Changes to a minibinder against a putative immunity protein

Our target is a putative immunity protein from Paracholeplasma manati.

Target sequence: MNYIDIIEQRQQKKRKILVEQTDVLLEPLKTALEQASHKVQVLFAFRCVESLKEVLDDFHTDHGLLKRALENGRRWARGEIKMTLVRPDILAIHQLAKETTSPILTAYLHAYAQGLSVIHTPKHALGLPIYELTGLILQQPNNLSLLEEKVRTYLHLLNEAKAQPFTGTWAKFIQG

Starting binder sequence: MFTYDELKAMHQKVSDAYSIYAPIFFRSGGEDGDAIEAILDILRFEIDSLFIQMEDAAEREARQ

Here is the predicted structure of the unmutated complex.
Amino acid sequence: MNYIDIIEQRQQKKRKILVEQTDVLLEPLKTALEQASHKVQVLFAFRCVESLKEVLDDFHTDHGLLKRALENGRRWARGEIKMTLVRPDILAIHQLAKETTSPILTAYLHAYAQGLSVIHTPKHALGLPIYELTGLILQQPNNLSLLEEKVRTYLHLLNEAKAQPFTGTWAKFIQG
Amino acid sequence: MFTYDELKAMHQKVSDAYSIYAPIFFRSGGEDGDAIEAILDILRFEIDSLFIQMEDAAEREARQ
Repeated sequence: MNYIDIIEQRQQKKRKILVEQTDVLLEPLKTALEQASHKVQVLFAFRCVESLKEVLDDFHTDHGLLKRALENGRRWARGEIKMTLVRPDILAIHQLAKETTSPILTAYLHAYAQGLSVIHTPKHALGLPIYELTGLILQQPNNLSLLEEKVRTYLHLLNEAKAQPFTGTWAKFIQG
Repeated sequence: MFTYDELKAMHQKVSDAYSIYAPIFFRSGGEDGDAIEAILDILRFEIDSLFIQMEDAAEREARQ
């Protein structure tokens, strides 16, 4: 059974999420993320969130919240503020995702918030890709090459994060 | 009251529980999906709460 048939079956079952962390599509990314340090995972997550912010700019949503969450997320990762200033924004983005009627926007907003949570929970590093790939499937169904291209982009961003580490100040809880 | 190391261990255990439930949510839909999503919301909330407590404990222990 090919991957597009698997996705169609998941849609017929009315799943909210159409990509699983155990899918063959994600195996190279999952393996690479598991071997990456927390700092590399945070840099990867920020690159993904920044790219997704540009996609979200074309949607009707709370752009002020998204901008503030990203700006405060950067400050938190640098140790300039505590999580108490960022957590309300992360929770609000997840709540906004539940309140919208667009399943595509729902997926992208959850992806955004999941990306920011990598700062303290590196085990969530696949959350953004899983939610964003679900959004892409909903936007452009039956396009396997688009999904494969997106995974190649994730791997590229991860490799860039490994090759060009941020040398500035990091919050003490981010190690690697 | 809890030390940084105790809170870090608790944070790890709740993060592991999230990792168990997340794939179940990904495979679910309808009313069952809503119920599992609520469990994930609770786990996310607790993960965040434990991390805030870890930050507080780190500051407390640095003053000793």

Every structure and binding outcome here is a computed prediction, not a measurement.

1. We begin with E37D/D48Q, whose predicted affinity probably stays level with the starting design, our baseline. Both changes lie in the binder's second helix. The shorter acid at 37 switches its salt bridge from target K16 to K98. Glutamine at 48 keeps the hydrogen bond to target H120 but gives up the salt bridge to R87. New contacts elsewhere, including binder Y4 against target F173, may compensate. We keep neither change.

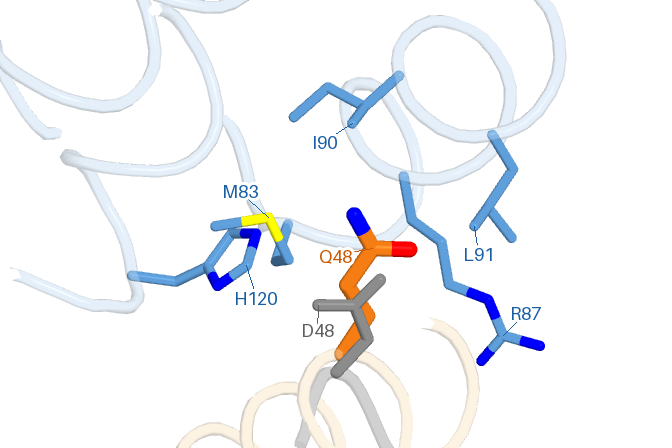
Here is D48Q near target M83, R87 and H120, with the old side chain gray, the new one orange and target residues blue. The close-ups each come from a single predicted structure, whose polar contacts are dashed; some don't hold up in repeat predictions, and the text doesn't count them.

2. With I52W/D56I, binding is expected to decrease relative to the baseline. In the second helix, binder I52 nestles against target M83, T84 and R87, while binder D56 only grazes target K82. The variant cannot be placed reliably, so we have no new contacts to inspect. Tryptophan may be too bulky at 52, but we cannot separate the two changes.

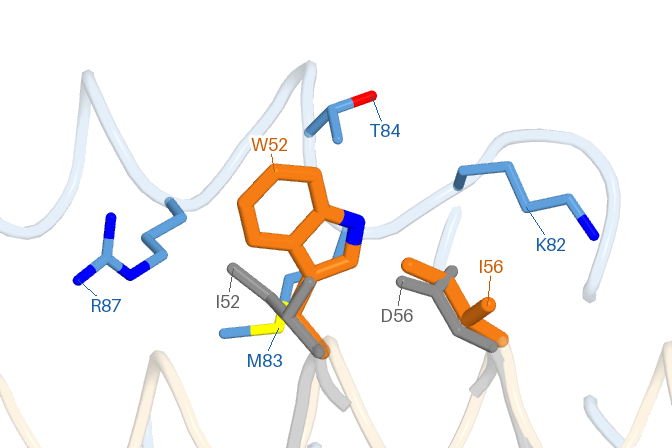
I52W/D56I is shown beside target K82, M83, T84 and R87.

3. Next we assess Q12R/E37P, and the binder is predicted to underperform the baseline. Binder Q12, in the first helix, scarcely reaches target K123, whereas binder E37 forms a salt bridge with target K16. Again, no dependable bound arrangement emerges. Proline removes the charge and tends to disturb helices, a plausible cause, though the arginine may contribute.

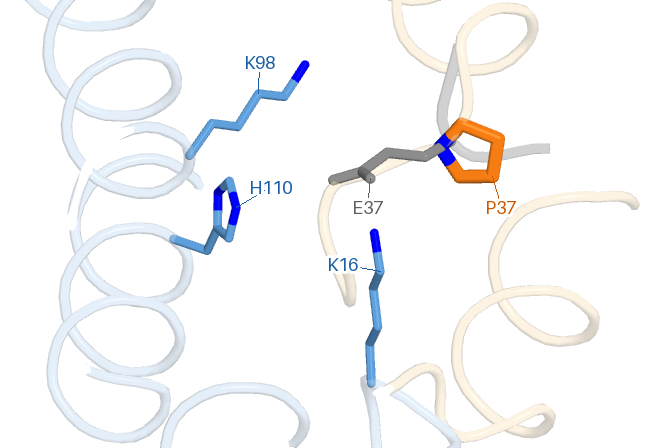
E37P appears near target K16, K98 and H110, with the variant laid onto the earlier design's pose.

4. The G29Q form of the binder is predicted to grip the target more tightly. Position 29 sits in the loop between the binder's helices, where glycine only brushes target K13, K14 and R15. Glutamine supplies a side chain that rests against R15, and its long, polar shape seems suited to this charged patch. G29Q joins the baseline.

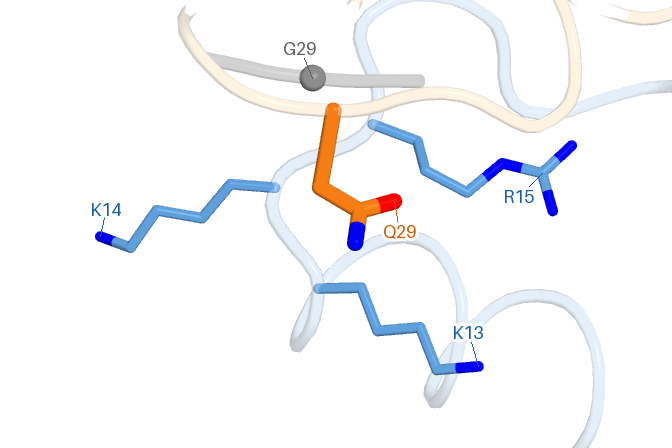
G29Q is shown with target K13, K14 and R15.

5. The G33A/F45N variant's computed affinity probably rises above the baseline. Binder position 33 has no lasting target contact before or after, though alanine may steady the second helix. Binder F45 lies against target R87 and hydrogen-bonds to it through the backbone; asparagine offers a polar side-chain hydrogen bond instead. Meanwhile, binder S49 loses its bond to that arginine. Either change could be responsible, and we carry both forward.

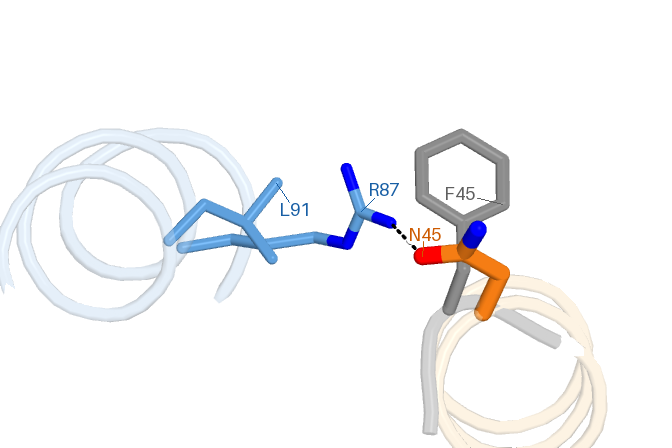
F45N is shown beside target R87 and L91.

6. Once we introduce D41N/R44H, binding is expected to decrease sharply. Midway along the second helix, neutralizing binder D41 removes its salt bridge to target K98. Binder R44 leans on target H94, while histidine there only skims target L91. Farther away, binder Y18 loses its hydrogen bond to target Q114, and binder F25 leaves target K16 and I17. Any relief from removing a positive charge near K98 is apparently outweighed.

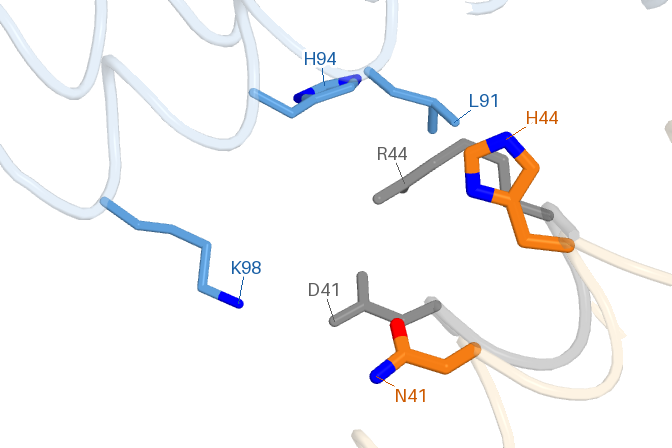
D41N/R44H appears with target L91, H94 and K98.

7. We assess E55P/E59V, and the modelled binder falls far short of the baseline. Late in the second helix, binder E55 hydrogen-bonds to target W76 and the backbone of M83, and binder E59 forms a salt bridge with target K82. The variant has no trustworthy placement. Neither replacement can make those polar interactions, and proline may also distort the helix.

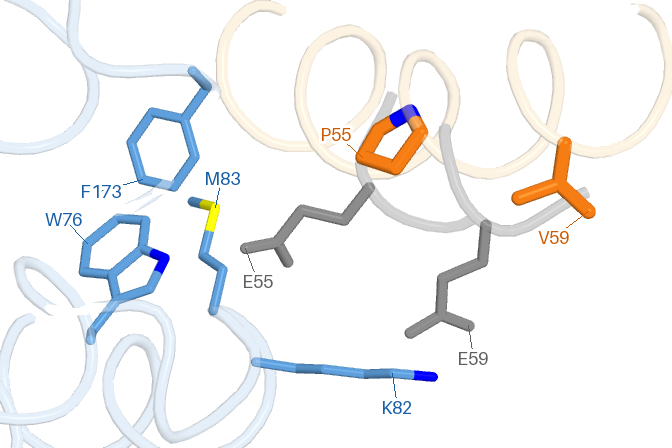
E55P/E59V is shown near target W76, K82, M83 and F173.

8. The Y18L/E59W form is expected to hold the target far less tightly. In the binder's first helix, leucine at 18 still meets target H124 but lacks tyrosine's hydroxyl for bonding to Q114. Tryptophan at 59 still lies against target K82, without the salt bridge. Binder F25 also loses target I17, and binder R44 loses target H94. Each change removes a polar interaction, so either could be costly.

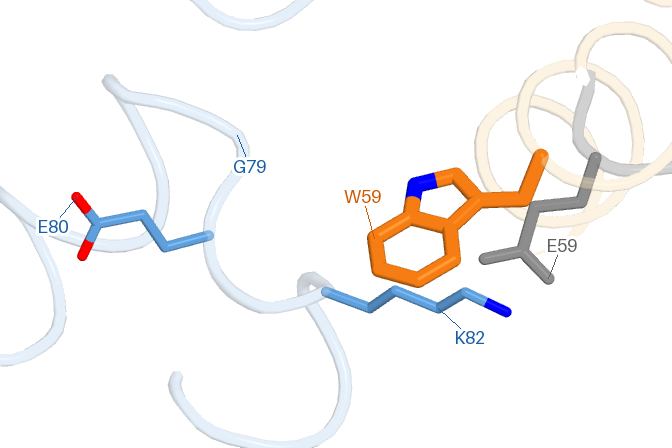
E59W is shown beside target G79, E80 and K82.

9. The Q29G variant's predicted affinity probably sinks below the baseline. In the current model, binder Q29 rests against target K13, and returning to glycine leaves only glancing contact with target K13, K14 and R15. This agrees with variant 4, and suggests that glutamine helps by reaching this patch, whichever neighbor it settles on. Q29 stays.

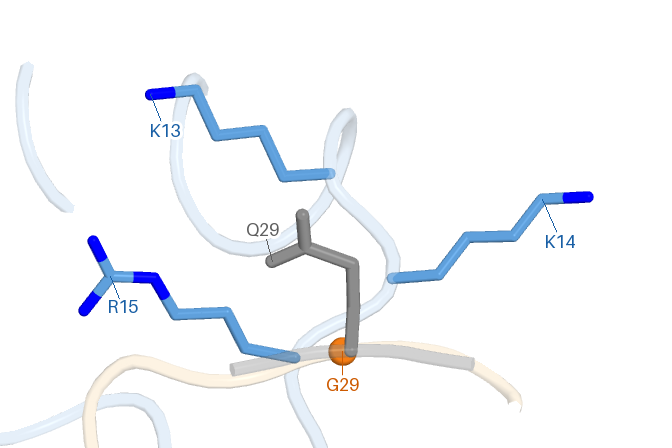
Q29G appears with target K13, K14 and R15.

10. With E55M, binding is expected to drop far below the baseline. Methionine touches target F173 but gives up glutamate's hydrogen bonds to target W76 and the M83 backbone. Nearby, binder D56 loses a salt bridge to target K82, and binder E59 no longer lies against that lysine. Because this change stands alone, we can infer that position 55 needs more than a side chain of similar length, most likely those hydrogen bonds.

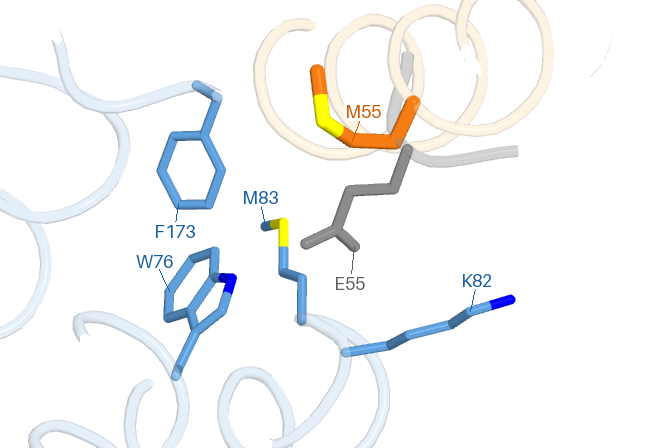
E55M is shown among target W76, K82, M83 and F173.

11. When we assess F51W, the binder is predicted to underperform the baseline by a wide margin. Binder F51, in the second helix, sits among target W76, M83, H120 and F173. Tryptophan meets the very same residues, so the contacts do not explain the loss. The larger ring may fit poorly, but that is a guess.

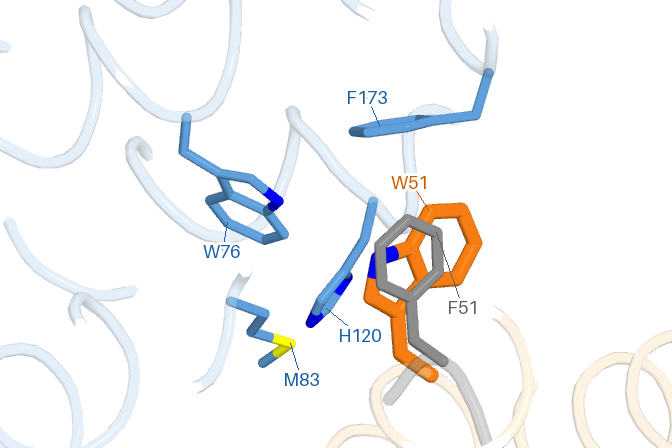
F51W appears among target W76, M83, H120 and F173.

12. The F51A/E59Q form has a much looser predicted grip. Alanine at 51 still reaches target M83 and H120, but no longer W76 or F173. Glutamine at 59 loses the salt bridge to target K82, and binder Y18 loses its bond to target Q114. New contacts from binder E55 to target F173 and binder A62 to target K172 do not make up the difference. An underfilled site at 51 and the missing charge at 59 may both matter.

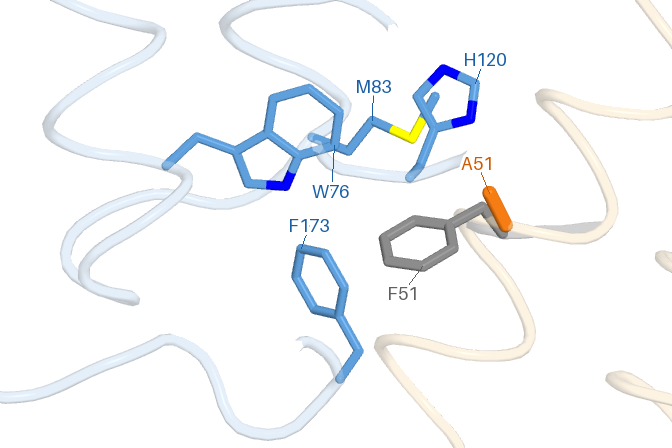
F51A is shown with target W76, M83, H120 and F173.

13. The Y18R variant's computed affinity probably sinks far below the baseline. Arginine stays against target H124 and even hydrogen-bonds to it, but the bond to target Q114 disappears, as does the one between binder D48 and target H120. Together with variant 8, this suggests that the site prefers tyrosine's combination of a flat ring and a hydroxyl that reaches Q114.

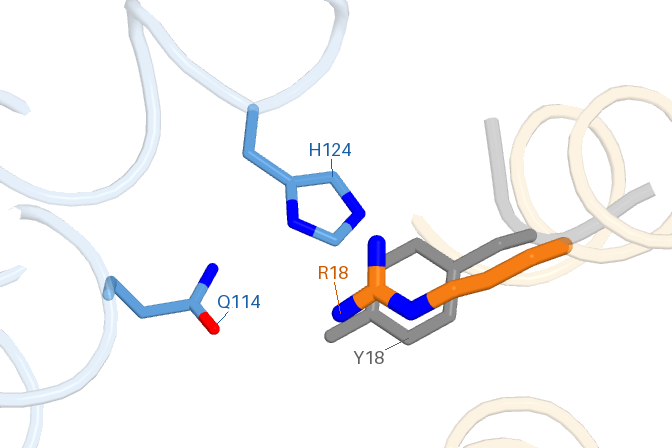
Y18R is shown beside target Q114 and H124.

14. With I47S, binding is expected to stay level with the baseline. Binder I47, in the second helix, makes only faint contact with target H120, T121 and H124, and serine just brushes H120. There seems to be little interface here to lose, even with a much smaller, polar side chain. The baseline keeps isoleucine.

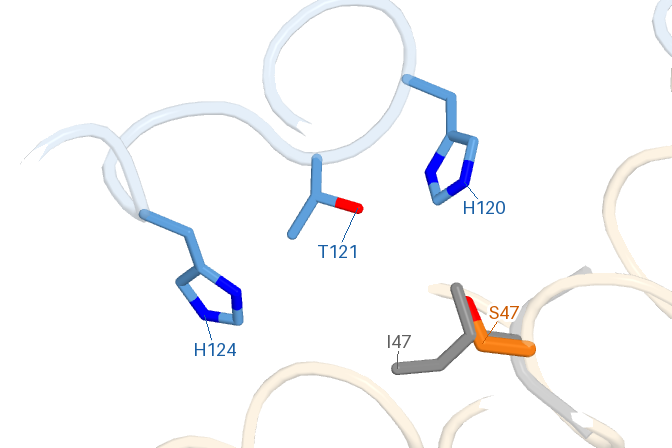
I47S appears near target H120, T121 and H124.

15. We assess D41I, and the binder is predicted to underperform the baseline. Aspartate's salt bridge to target K98 goes, and isoleucine finds no stable partner. Binder F25 also slips from target I17, and binder R44 from target H94. This isolates position 41 as variant 6 could not, and suggests that the charge pair helps seat the surrounding interface.

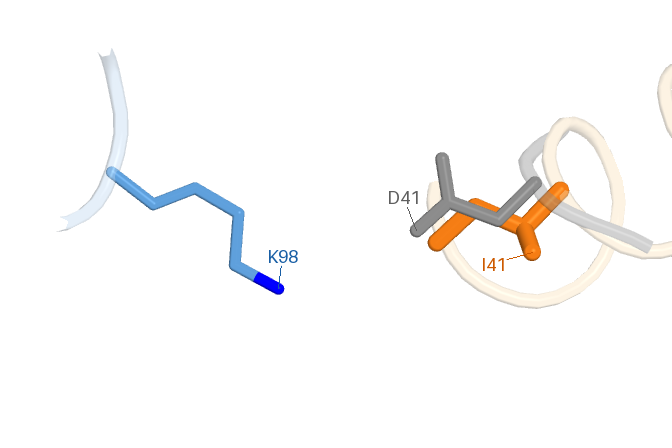
D41I is shown with target K98.

16. The E37R form is predicted to grip the target far less tightly. Reversing the charge breaks the salt bridge to target K16 and leaves position 37 without a steady contact. Binder F25 loses K16 too, and binder Y18 and D48 lose their hydrogen bonds to target Q114 and H120, respectively. Since aspartate is tolerated in variant 1, the nearby target lysines probably favor an acid and repel arginine.

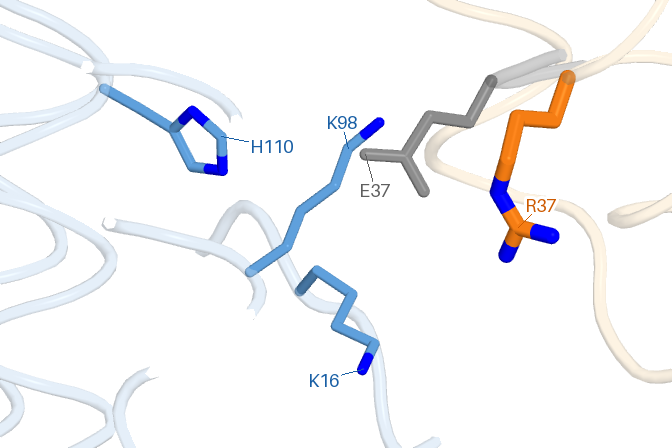
E37R appears near target K16, K98 and H110.

17. The S49D/F51Q variant's predicted affinity probably rises above the baseline. Binder S49 has no lasting target contact, whereas aspartate forms a salt bridge with target R87. Glutamine at 51 retains phenylalanine's neighbors, target W76, M83, H120 and F173. Binder N45 adds a backbone hydrogen bond to R87, binder Y4 reaches target K172, and binder E55 meets F173. The new charge pair is an appealing explanation, and glutamine may fit where tryptophan is too large and alanine too small, but neither change is isolated. Both join the baseline.

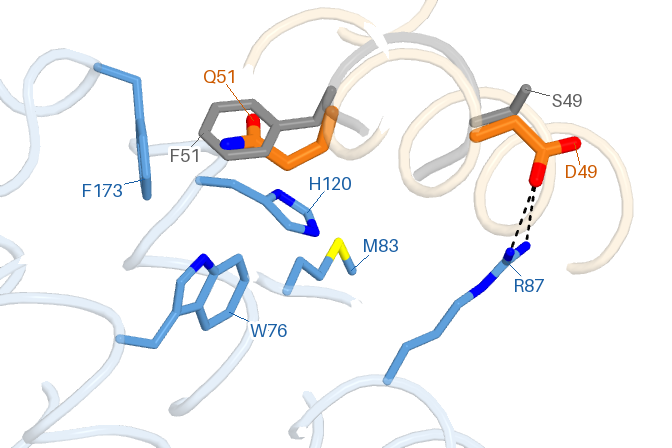
S49D/F51Q is shown with target W76, M83, R87, H120 and F173.

18. Once we introduce D41E/E55Q, binding is expected to decrease steeply. In the baseline, binder D41 pairs with target K98, and binder E55 hydrogen-bonds to target W76 and the M83 backbone. The variant's placement is too uncertain to show what survives. Both changes look conservative, yet the extra length at 41, the missing charge at 55, or both appear poorly tolerated.

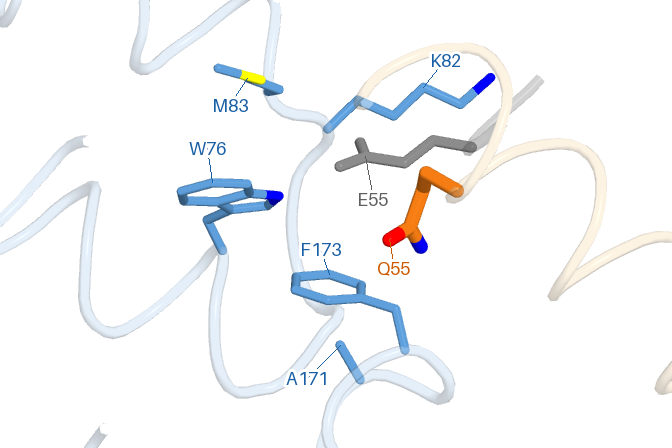
E55Q appears among target W76, K82, M83 and F173.

19. We assess D56E, and the binder is predicted to perform like the baseline. Binder D56 forms a salt bridge with target K82, while the longer glutamate makes no persistent contact. That bridge seems dispensable, perhaps because binder E59 also pairs with K82. We keep aspartate.

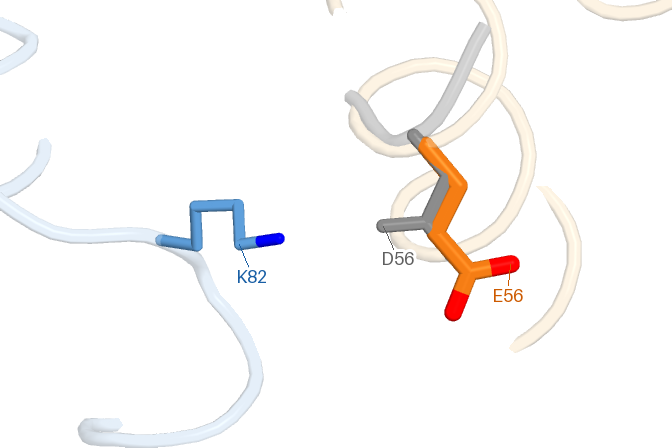
D56E is shown beside target K82.

The best design overall is variant 17, which carries G29Q/G33A/F45N/S49D/F51Q. It is predicted to bind far better than the starting design, and its interface is modelled with confidence.

Final binder sequence: MFTYDELKAMHQKVSDAYSIYAPIFFRSQGEDADAIEAILDILRNEIDDLQIQMEDAAEREARQ

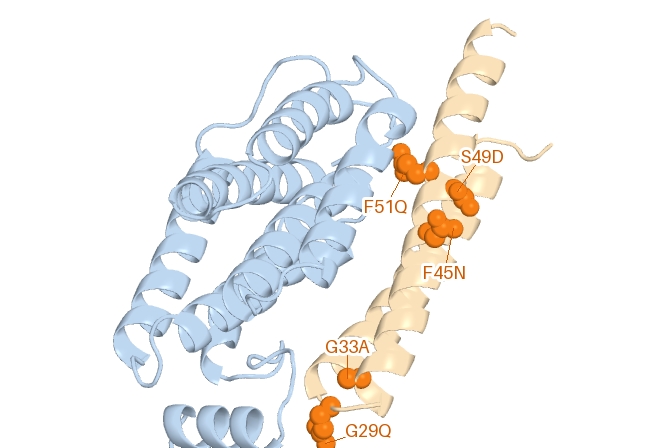
The whole final complex shows the target in pale blue and the binder in pale orange, with side chains that differ from the start as orange spheres.

So what does this target want? The predictions favor acids facing its basic residues: binder D34 and E37 at target K16, D41 at target K98, D48 and D49 at target R87, and E59 at target K82. Single changes make the clearest case for an acid at binder position 37, aspartate at 41, tyrosine at 18 bonding to target Q114, and glutamate at 55 bonding to target W76 and the M83 backbone. They also favor glutamine over glycine at 29. Asparagine at 45, aspartate at 49 and alanine at 33 come with improvements, though only in paired changes, and position 51 accepts phenylalanine or, alongside D49, glutamine. Binder F25 and F26 supply nonpolar contact around target I17, though neither is varied, and binder I52 does so at target M83.

The predictions argue against a positive charge at binder position 18 or 37, a nonpolar replacement at 41 or 55, and tryptophan at 51. Less directly, through paired changes, they also warn against alanine at 51, extra bulk at 52, losing the acid at 59, and proline in the second helix.